The target was a response regulator from a Flavobacteriales bacterium.

Target sequence: MATRVFNLGTDPDRPVVLFVDDDAGNRQAFHATFRRSFEVLTASGFEEAWQFLSNRPVDVIITDQRMPGTTGSQLLSLVRERFPQVRRMLVTAYSDIQAVIDAVNLGGVTNYIAKPWDPGRLEALVMAAHAEVKAERQREQFTQQLVEANRQLEFALRQRLLS

Starting nanobody (VHH) sequence, numbered sequentially along the chain: QVQLQESGGGLVQPGGSLRLSCAASGFTFSKYIMYWVRQAPEKGLEWVSTISSKGDITYYKESVKGRFTVSRDNAKNTLYLQMNSLKPEDAAQYYCATDSSEYYSPPFEYRGQGTQVTVSS

Folding the sequences together gives this model.
Amino acid sequence: MATRVFNLGTDPDRPVVLFVDDDAGNRQAFHATFRRSFEVLTASGFEEAWQFLSNRPVDVIITDQRMPGTTGSQLLSLVRERFPQVRRMLVTAYSDIQAVIDAVNLGGVTNYIAKPWDPGRLEALVMAAHAEVKAERQREQFTQQLVEANRQLEFALRQRLLS
Amino acid sequence: QVQLQESGGGLVQPGGSLRLSCAASGFTFSKYIMYWVRQAPEKGLEWVSTISSKGDITYYKESVKGRFTVSRDNAKNTLYLQMNSLKPEDAAQYYCATDSSEYYSPPFEYRGQGTQVTVSS
Repeated sequence: MATRVFNLGTDPDRPVVLFVDDDAGNRQAFHATFRRSFEVLTASGFEEAWQFLSNRPVDVIITDQRMPGTTGSQLLSLVRERFPQVRRMLVTAYSDIQAVIDAVNLGGVTNYIAKPWDPGRLEALVMAAHAEVKAERQREQFTQQLVEANRQLEFALRQRLLS
Repeated sequence: QVQLQESGGGLVQPGGSLRLSCAASGFTFSKYIMYWVRQAPEKGLEWVSTISSKGDITYYKESVKGRFTVSRDNAKNTLYLQMNSLKPEDAAQYYCATDSSEYYSPPFEYRGQGTQVTVSS
């Protein structure tokens, strides 16, 4: 029985952010900078990132584009296939036009973050993306309630017609 | 009902090669990310490789990169693992795997019975 449906210990107003970068110093800097604003998870590459995504809720993934043996845009394309509700952000240098082209061609990126990232701007982007996810979730819940109400009404009307 | 059936394992000398196959049925194979995982005696499952639904994006555990190649044939509903330059530490039961459609399901939830790879010294 899968039990990954609920999110233990998560503050509803504090997004869960997974930061993927092969450089330990970058991961440590990100964690130290944002640990009070986000619930921060860090990963050095695909394997660690996929384990977090598969085993617990993640609201936003942020990945470096240039990593040994892979690109961030390729990782985000797989995230889009399996975890489409997770907001996908790519960190890249301003001069890396090919990274931007790759991200557009793969169609998987919500936002681009220029290096060196500014903490205030990055926080604002993450909070905006998180707010959009919450609004989408609320609309889906309301729609499901309407669909169920219509099914119940239709069933009740059919019962009256058979009587 | 998801069914995965691995084959192609066997006994090989160090430096040798094997090609594993996985026949898939009971789901739309071409829409799913597929994995190879392995398990040595008295050890947990170890991720080996991942391939995208279209087959255009692949990932490998660092210890097998450059030696193993994952591929798929969506017309035949078949997943492959070409294993070259095999080492004693590669000896394990190999499984093909996929995830359920649930967002927070256990990783590698659907696996076959596996195929044994043995590397003699």

All structures and outcomes described here were computed from models of the binding interface, and none was measured.

The first candidate combined Asp99→Glu and Tyr104→Glu in the binder's CDR3 loop, and predicted binding was reduced. Asp99 had formed a salt bridge with target Arg82, while Tyr104 had rested against target Val5, Arg56 and Pro57. The altered binder could not be placed reliably, so its contacts were unknown. Lengthening the acid may have strained the salt bridge, or trading a ring for a charge may have cost packing. The starting sequence remained the working design.

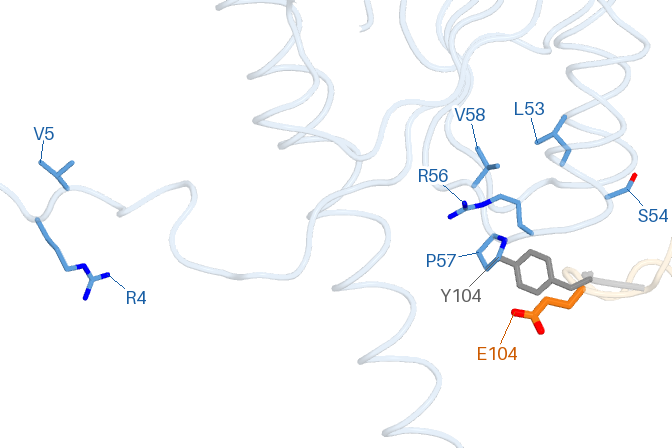
Tyr104→Glu near target Val5, Arg56 and Pro57, with the old side chain in gray, the new one in orange and target residues in blue. Here and below, any dashes link polar atoms that lie close in one sampled model; the discussion ignores those that don't recur across predictions.

Ile57→Gln, in CDR2, reduced predicted binding. The isoleucine had lain against Gln74 and Leu78 on a target helix, and the glutamine version gave no dependable model of the complex. A flexible, polar amide was plausibly a poorer partner for the target's leucine in this design, although no new contacts were available to confirm that.

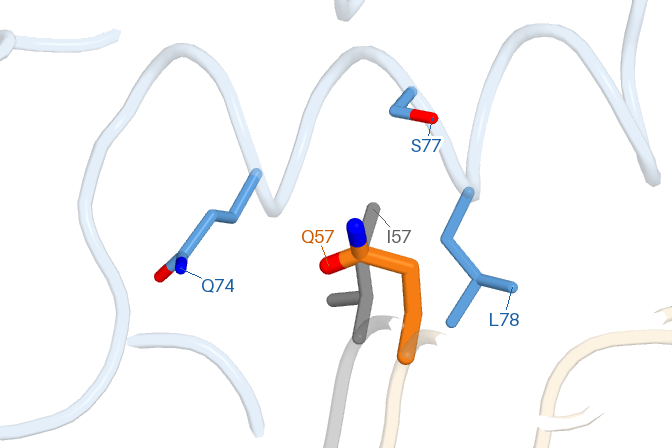
Ile57→Gln beside target Gln74, Ser77 and Leu78.

With Ser52→Thr, also in CDR2, predicted binding was reduced. Ser52 had only grazed target Leu78 and Glu81, yet the binder's position became uncertain after the swap. Threonine keeps the hydroxyl and adds a methyl branch close to the backbone, which suggested that there was little spare room here.

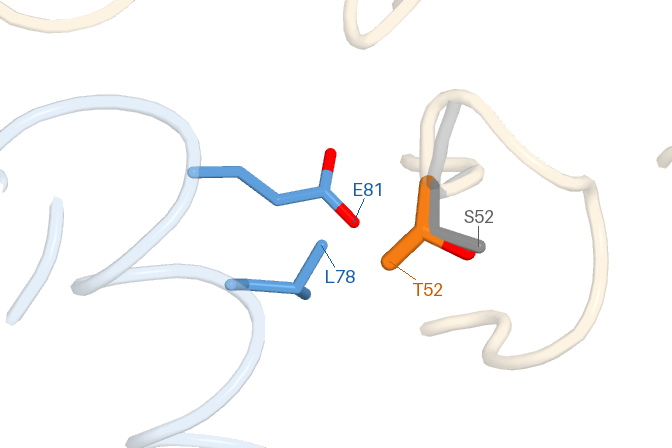
Ser52→Thr, overlaid on the working design's pose, near target Leu78 and Glu81.

The next candidate paired Ser53→Glu in CDR2 with Tyr103→Gly in CDR3 and showed reduced predicted binding. Ser53 had hydrogen-bonded to target Glu81 through both its backbone and its side chain, and Tyr103 had covered target Phe83 and Val86. No trustworthy complex emerged. An acid facing Glu81 could be repelled, and glycine offers no side chain for packing, so either swap might have been responsible.

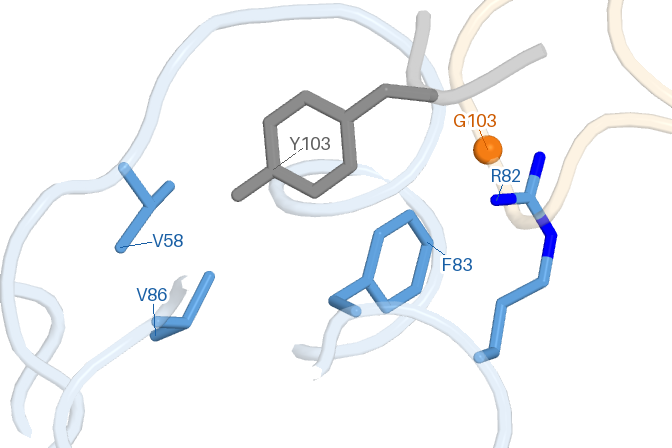
Tyr103→Gly, overlaid on the working design's pose, near target Arg82, Phe83 and Val86.

The CDR3 swap Ser100→Ala reduced predicted binding as well. The serine had made only glancing contact with target Arg82, and the alanine version had no well-defined placement. So slight a contact did not explain the loss, though the hydroxyl may have helped to shape the loop.

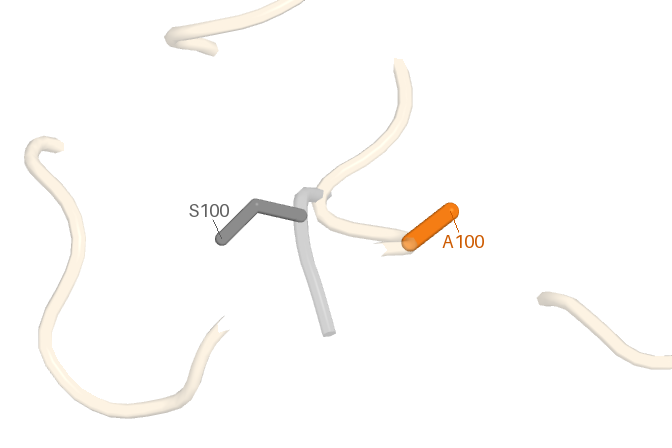
Ser100→Ala, with no target residue close enough to be drawn.

When Ile33→Val in CDR1 was combined with Ser53→Phe in CDR2, predicted binding was reduced. Ile33 had fitted against target Trp50, Leu78 and Glu81, and Ser53 had hydrogen-bonded to that same glutamate. The new arrangement could not be established. Valine has a shorter reach, and phenylalanine puts a bulky ring in place of a hydrogen-bonding hydroxyl, making both plausible causes.

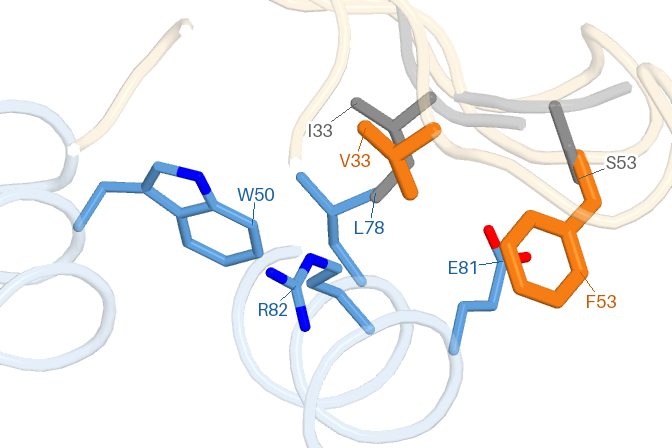
Ile33→Val and Ser53→Phe with target Trp50, Leu78, Glu81 and Arg82.

Two CDR3 swaps, Tyr104→His and Pro107→Ser, together improved predicted binding greatly. Pro107 had leaned on target Ser54 and Asn55, whereas Ser107 hydrogen-bonded to Ser54. His104 gave up the tyrosine's packing against target Val5, Arg56 and Pro57 and merely brushed Asn55. Elsewhere, binder Tyr35 stopped packing against target Trp50, and binder Glu102 lost its backbone hydrogen bond to target Arg82. Given these losses, the new serine bond or release from proline's rigid backbone seemed the likelier source of the gain, but neither swap was tested alone. This candidate became the working design.

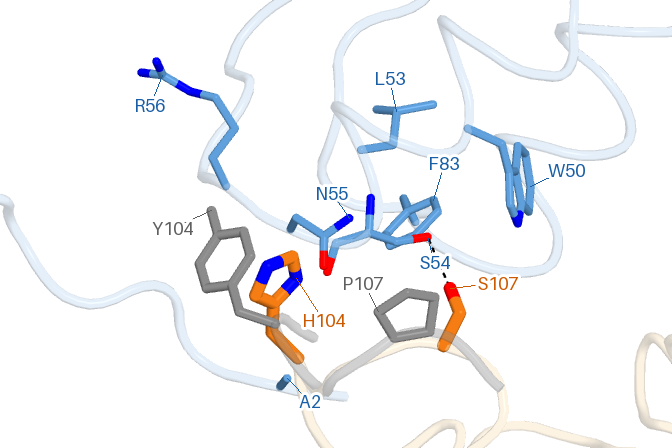
Tyr104→His and Pro107→Ser near target Ser54, Asn55 and Arg56.

On that background, Tyr32→Arg in CDR1 and the reversion His104→Tyr improved predicted binding further. Neither residue at position 32 made steady contact with the target. The restored tyrosine spread over target Asn55, Arg56 and Pro57, where a helix gives way to a loop, and binder Glu102 regained its backbone bond to target Arg82. The larger ring probably covered this surface better than histidine, although an indirect contribution from Arg32 could not be excluded. The working design now carried Arg32 and Ser107, with tyrosine back at 104.

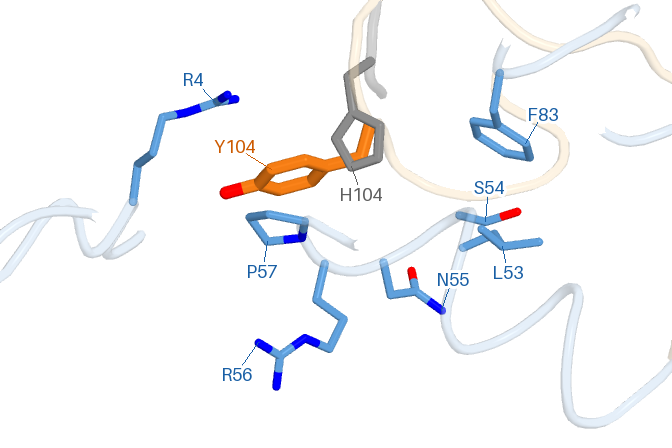
His104→Tyr near target Asn55, Arg56 and Pro57.

Ser52→Lys in CDR2 sharply reduced predicted binding. The small serine had sat at the edge of contact with target Leu78 and Glu81, and with lysine the modelling settled on no reliable complex. A positive charge might seem a natural partner for that glutamate, but the result, like the one for threonine, pointed to a shortage of space.

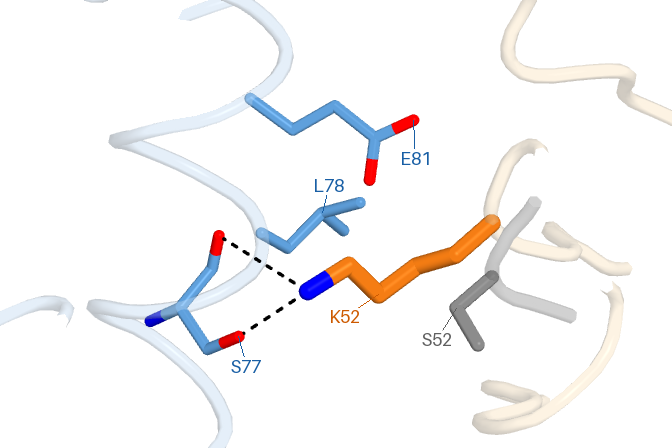
Ser52→Lys beside target Ser77, Leu78 and Glu81.

After Tyr103→Ile in CDR3, predicted binding was essentially unchanged. In the working design at this stage, Tyr103 only skimmed target Arg82, Phe83 and Gln85. Isoleucine packed against Gln85 and hydrogen-bonded through its backbone to Arg82. These contacts brought no net advantage, but they suggested that a branched aliphatic side chain could stand in for the ring. Tyr103 was retained.

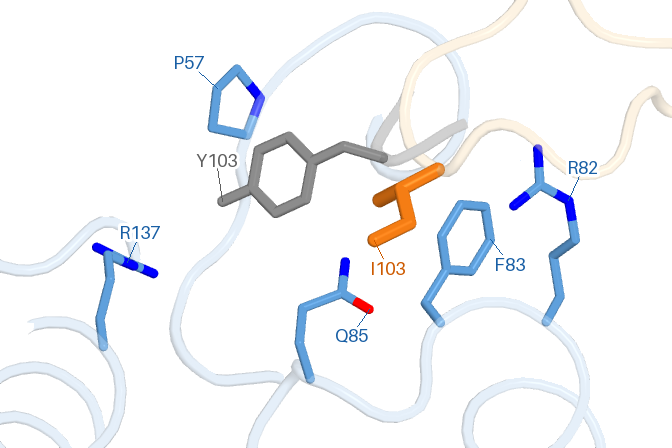
Tyr103→Ile near target Arg82, Phe83 and Gln85.

A candidate carrying Ser52→Ile showed greatly reduced predicted binding. Serine's light contact with target Leu78 and Glu81 gave way to a complex too uncertain to interpret. Polar, charged and hydrophobic replacements had now all done worse at this CDR2 position. Each was larger than serine, so crowding was the simplest shared explanation.

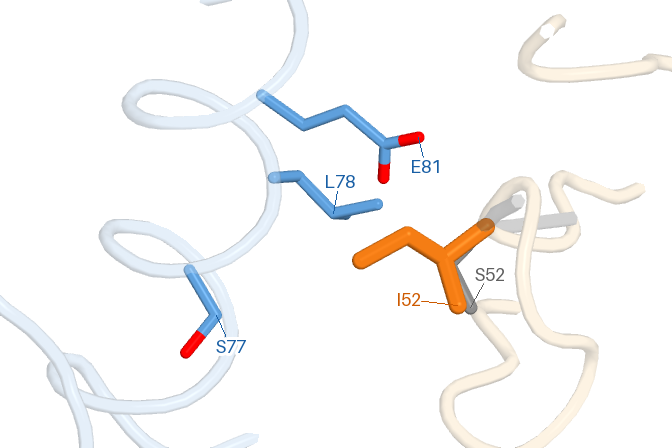
Ser52→Ile beside target Ser77, Leu78 and Glu81.

The single CDR2 swap Tyr59→Leu improved predicted binding. Tyrosine had packed against target Phe46, Thr70 and Leu78 and hydrogen-bonded to Thr70 and the backbone of Leu75. Leucine lost those bonds but kept the packing and extended it to target Gln74. Binder Thr50 now reached target Leu78, and binder Ile57 reached target Ser77 and Leu106, while the salt bridge from binder Lys61 to target Glu47 disappeared. The smaller side chain apparently let CDR2 settle more snugly on this largely hydrophobic patch, outweighing the lost polar contacts. Leu59 joined the working design.

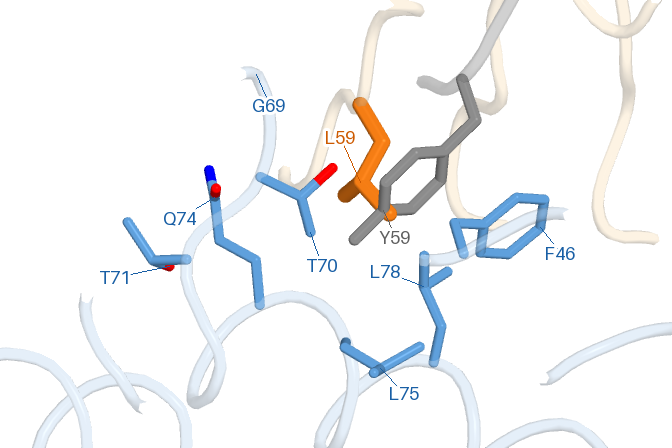
Tyr59→Leu among target Phe46, Thr70, Gln74, Leu75 and Leu78.

Ile33→His in CDR1 came together with Thr50→Phe in CDR2, and predicted binding was strongly reduced. Both original residues had touched target Leu78, with Ile33 also meeting target Glu81 and Thr50 meeting target Phe46. The candidate could not be positioned with any certainty. Rings in place of compact side chains may have overfilled this region, though the two effects could not be separated.

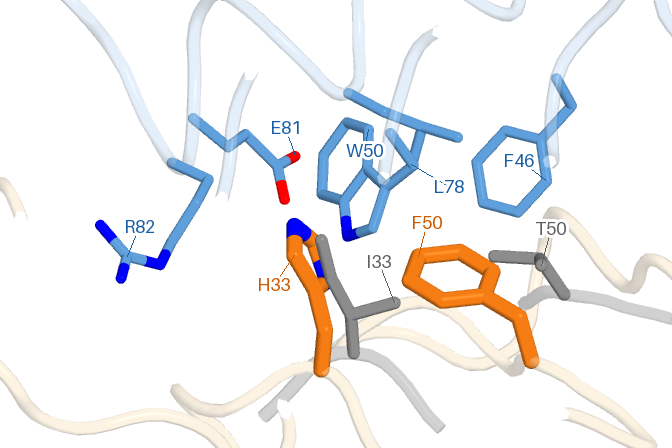
Ile33→His and Thr50→Phe with target Phe46, Trp50, Leu78 and Glu81.

Combining the reversion Leu59→Tyr with Tyr103→Gly reduced predicted binding. Tyr59 recovered its hydrogen bonds and the binder's Lys61 salt bridge returned, but binder Thr50 and Ile57 lost contact with target Leu78 and Ser77, respectively. Tyr103 had by now been packing against target Phe83 and Gln85, and glycine preserved only its backbone bond to Arg82. The earlier single swap at position 59 implicated the reversion, and removing the ring at 103 may have added to the cost.

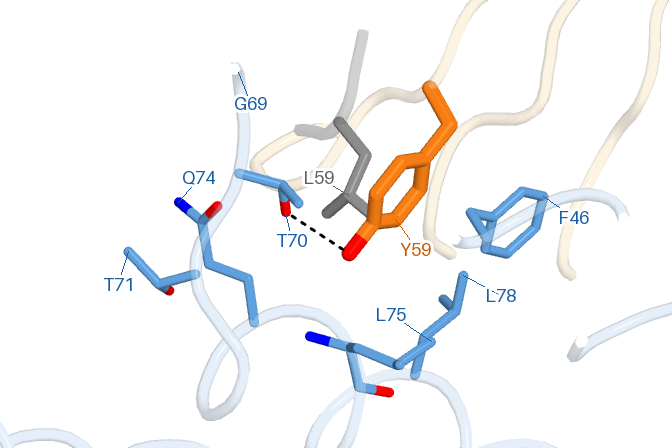
Leu59→Tyr among target Phe46, Thr70, Leu75 and Leu78.

With Tyr35→Met in CDR1 and Glu102→Asp in CDR3, predicted binding was reduced. Methionine still lay against target Trp50 but lacked the tyrosine's hydrogen bond to it, whereas Asp102 kept the backbone bond to target Arg82. New hydrogen bonds appeared from binder Glu62 and Ser100, but binder Thr50 and Leu59 lost packing against target Leu78 and Gln74, respectively. The missing bond to Trp50 and the looser CDR2 fit were reasonable explanations, without singling out either swap.

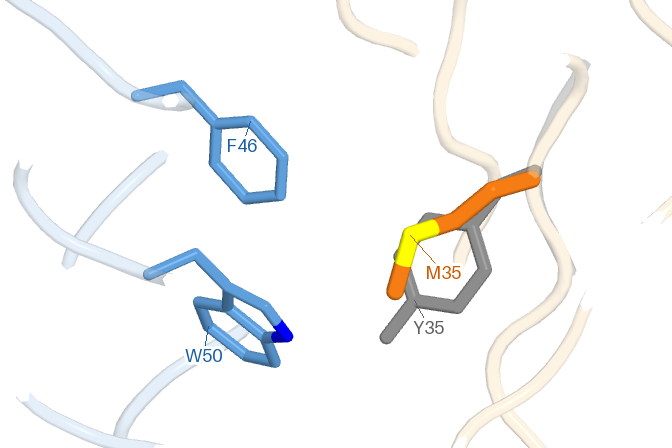
Tyr35→Met beside target Phe46 and Trp50.

Another candidate joined Leu59→Tyr to Glu102→Gly, which reduced predicted binding. Tyrosine again restored its polar contacts, while binder Thr50 parted from target Leu78 and binder Ile57 from both Ser77 and Leu78. Gly102 lost the backbone bond to target Arg82 and scarcely reached that residue, perhaps because glycine made the loop more flexible. The pattern again suggested that CDR2 packing mattered more than the tyrosine's hydrogen bonds, though both swaps could have contributed.

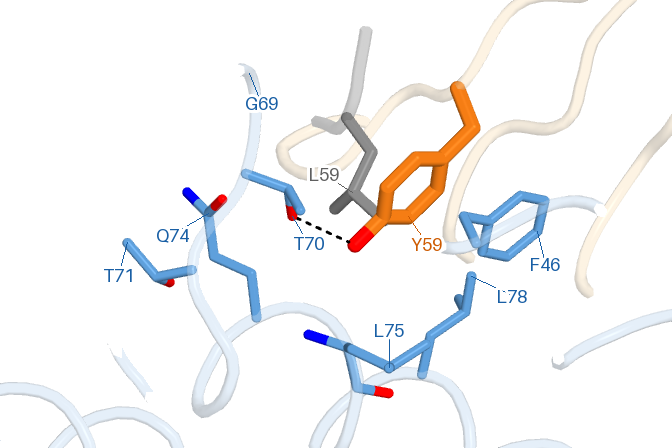
Leu59→Tyr with target Phe46, Thr70, Gln74 and Leu78.

Ile57→Glu in CDR2 left predicted binding about the same. Isoleucine had contacted target Gln74, Ser77, Leu78 and Leu106, and glutamate kept only Ser77. A new hydrogen bond from the backbone of binder Thr58 to target Gln74 may have compensated. Glutamine had done worse here in the starting design, so tolerance of a polar residue possibly depended on neighbors such as binder Leu59. The working design kept Ile57.

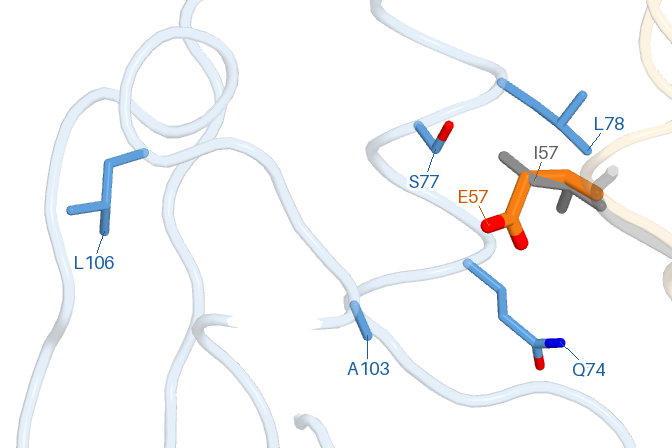
Ile57→Glu near target Gln74, Ser77, Leu78 and Leu106.

Pairing Ile33→Phe in CDR1 with Ile57→Pro in CDR2 resulted in reduced predicted binding. Phe33 retained contact with target Leu78 and Glu81 and added Trp50 and Arg82, while Pro57 held target Ser77 and Leu78 but lost Gln74 and Leu106. The binder's framework residues Glu62 and Lys65 gained hydrogen bonds to the backbone of target Gly69, yet binder Thr50 came away from target Leu78. The larger ring or proline's backbone constraint may have shifted CDR2 enough to outweigh the added contacts.

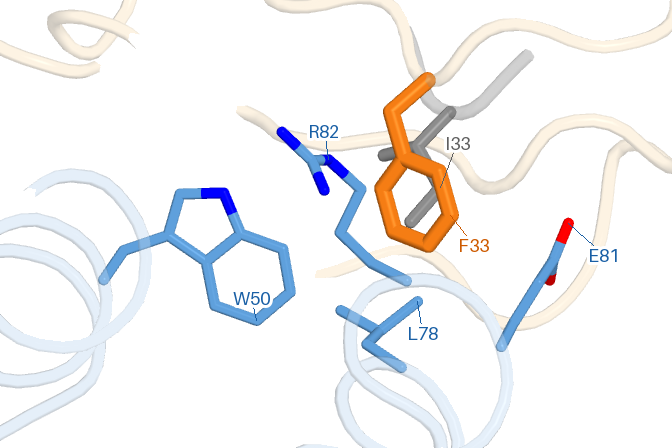
Ile33→Phe among target Trp50, Leu78, Glu81 and Arg82.

The best design overall was the working design carrying Tyr32→Arg, Tyr59→Leu and Pro107→Ser. Its predicted binding was greatly improved over the start, and its interface was modelled with confidence.

Final sequence: QVQLQESGGGLVQPGGSLRLSCAASGFTFSKRIMYWVRQAPEKGLEWVSTISSKGDITLYKESVKGRFTVSRDNAKNTLYLQMNSLKPEDAAQYYCATDSSEYYSPSFEYRGQGTQVTVSS

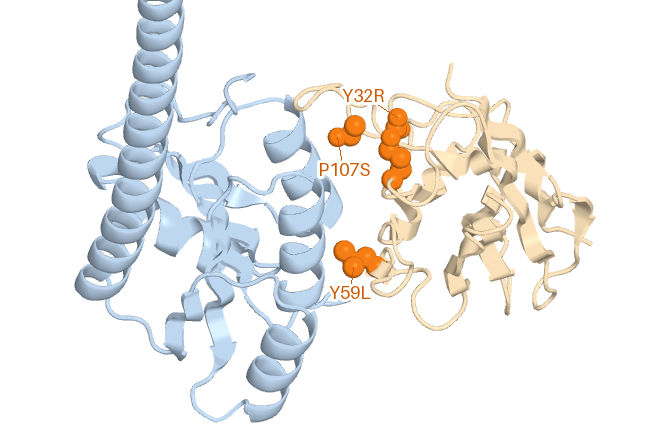
The whole final complex, with the target in pale blue, the binder in pale orange and side chains that differ from the start as orange spheres.

Taken together, the predictions favored compact side chains over the target's helical patch of Phe46, Trp50 and Leu78. Binder Ile33, Thr50, Ile57 and Leu59 gathered around Leu78, with leucine preferred to tyrosine at 59 despite its lack of hydrogen bonds. Aromatic binder residues completed this surface, with framework Trp47 against target Phe46 and Glu47, and Tyr35 both packing and hydrogen-bonding with target Trp50.

Around that patch, the favored design matched short polar side chains to specific partners: binder Ser53 to target Glu81, Asp99 to target Arg82, and Ser107 to target Ser54. Binder Tyr104 covered the target stretch from Ser54 to Pro57, position 103 accepted tyrosine or isoleucine, and position 57 tolerated glutamate in the design with Leu59. The predictions argued most clearly against enlarging binder Ser52. Less directly, because the evidence came from paired swaps, they also disfavored rings at binder positions 33 and 50, an acid or a bulky residue at 53, and glycine at 102 or 103.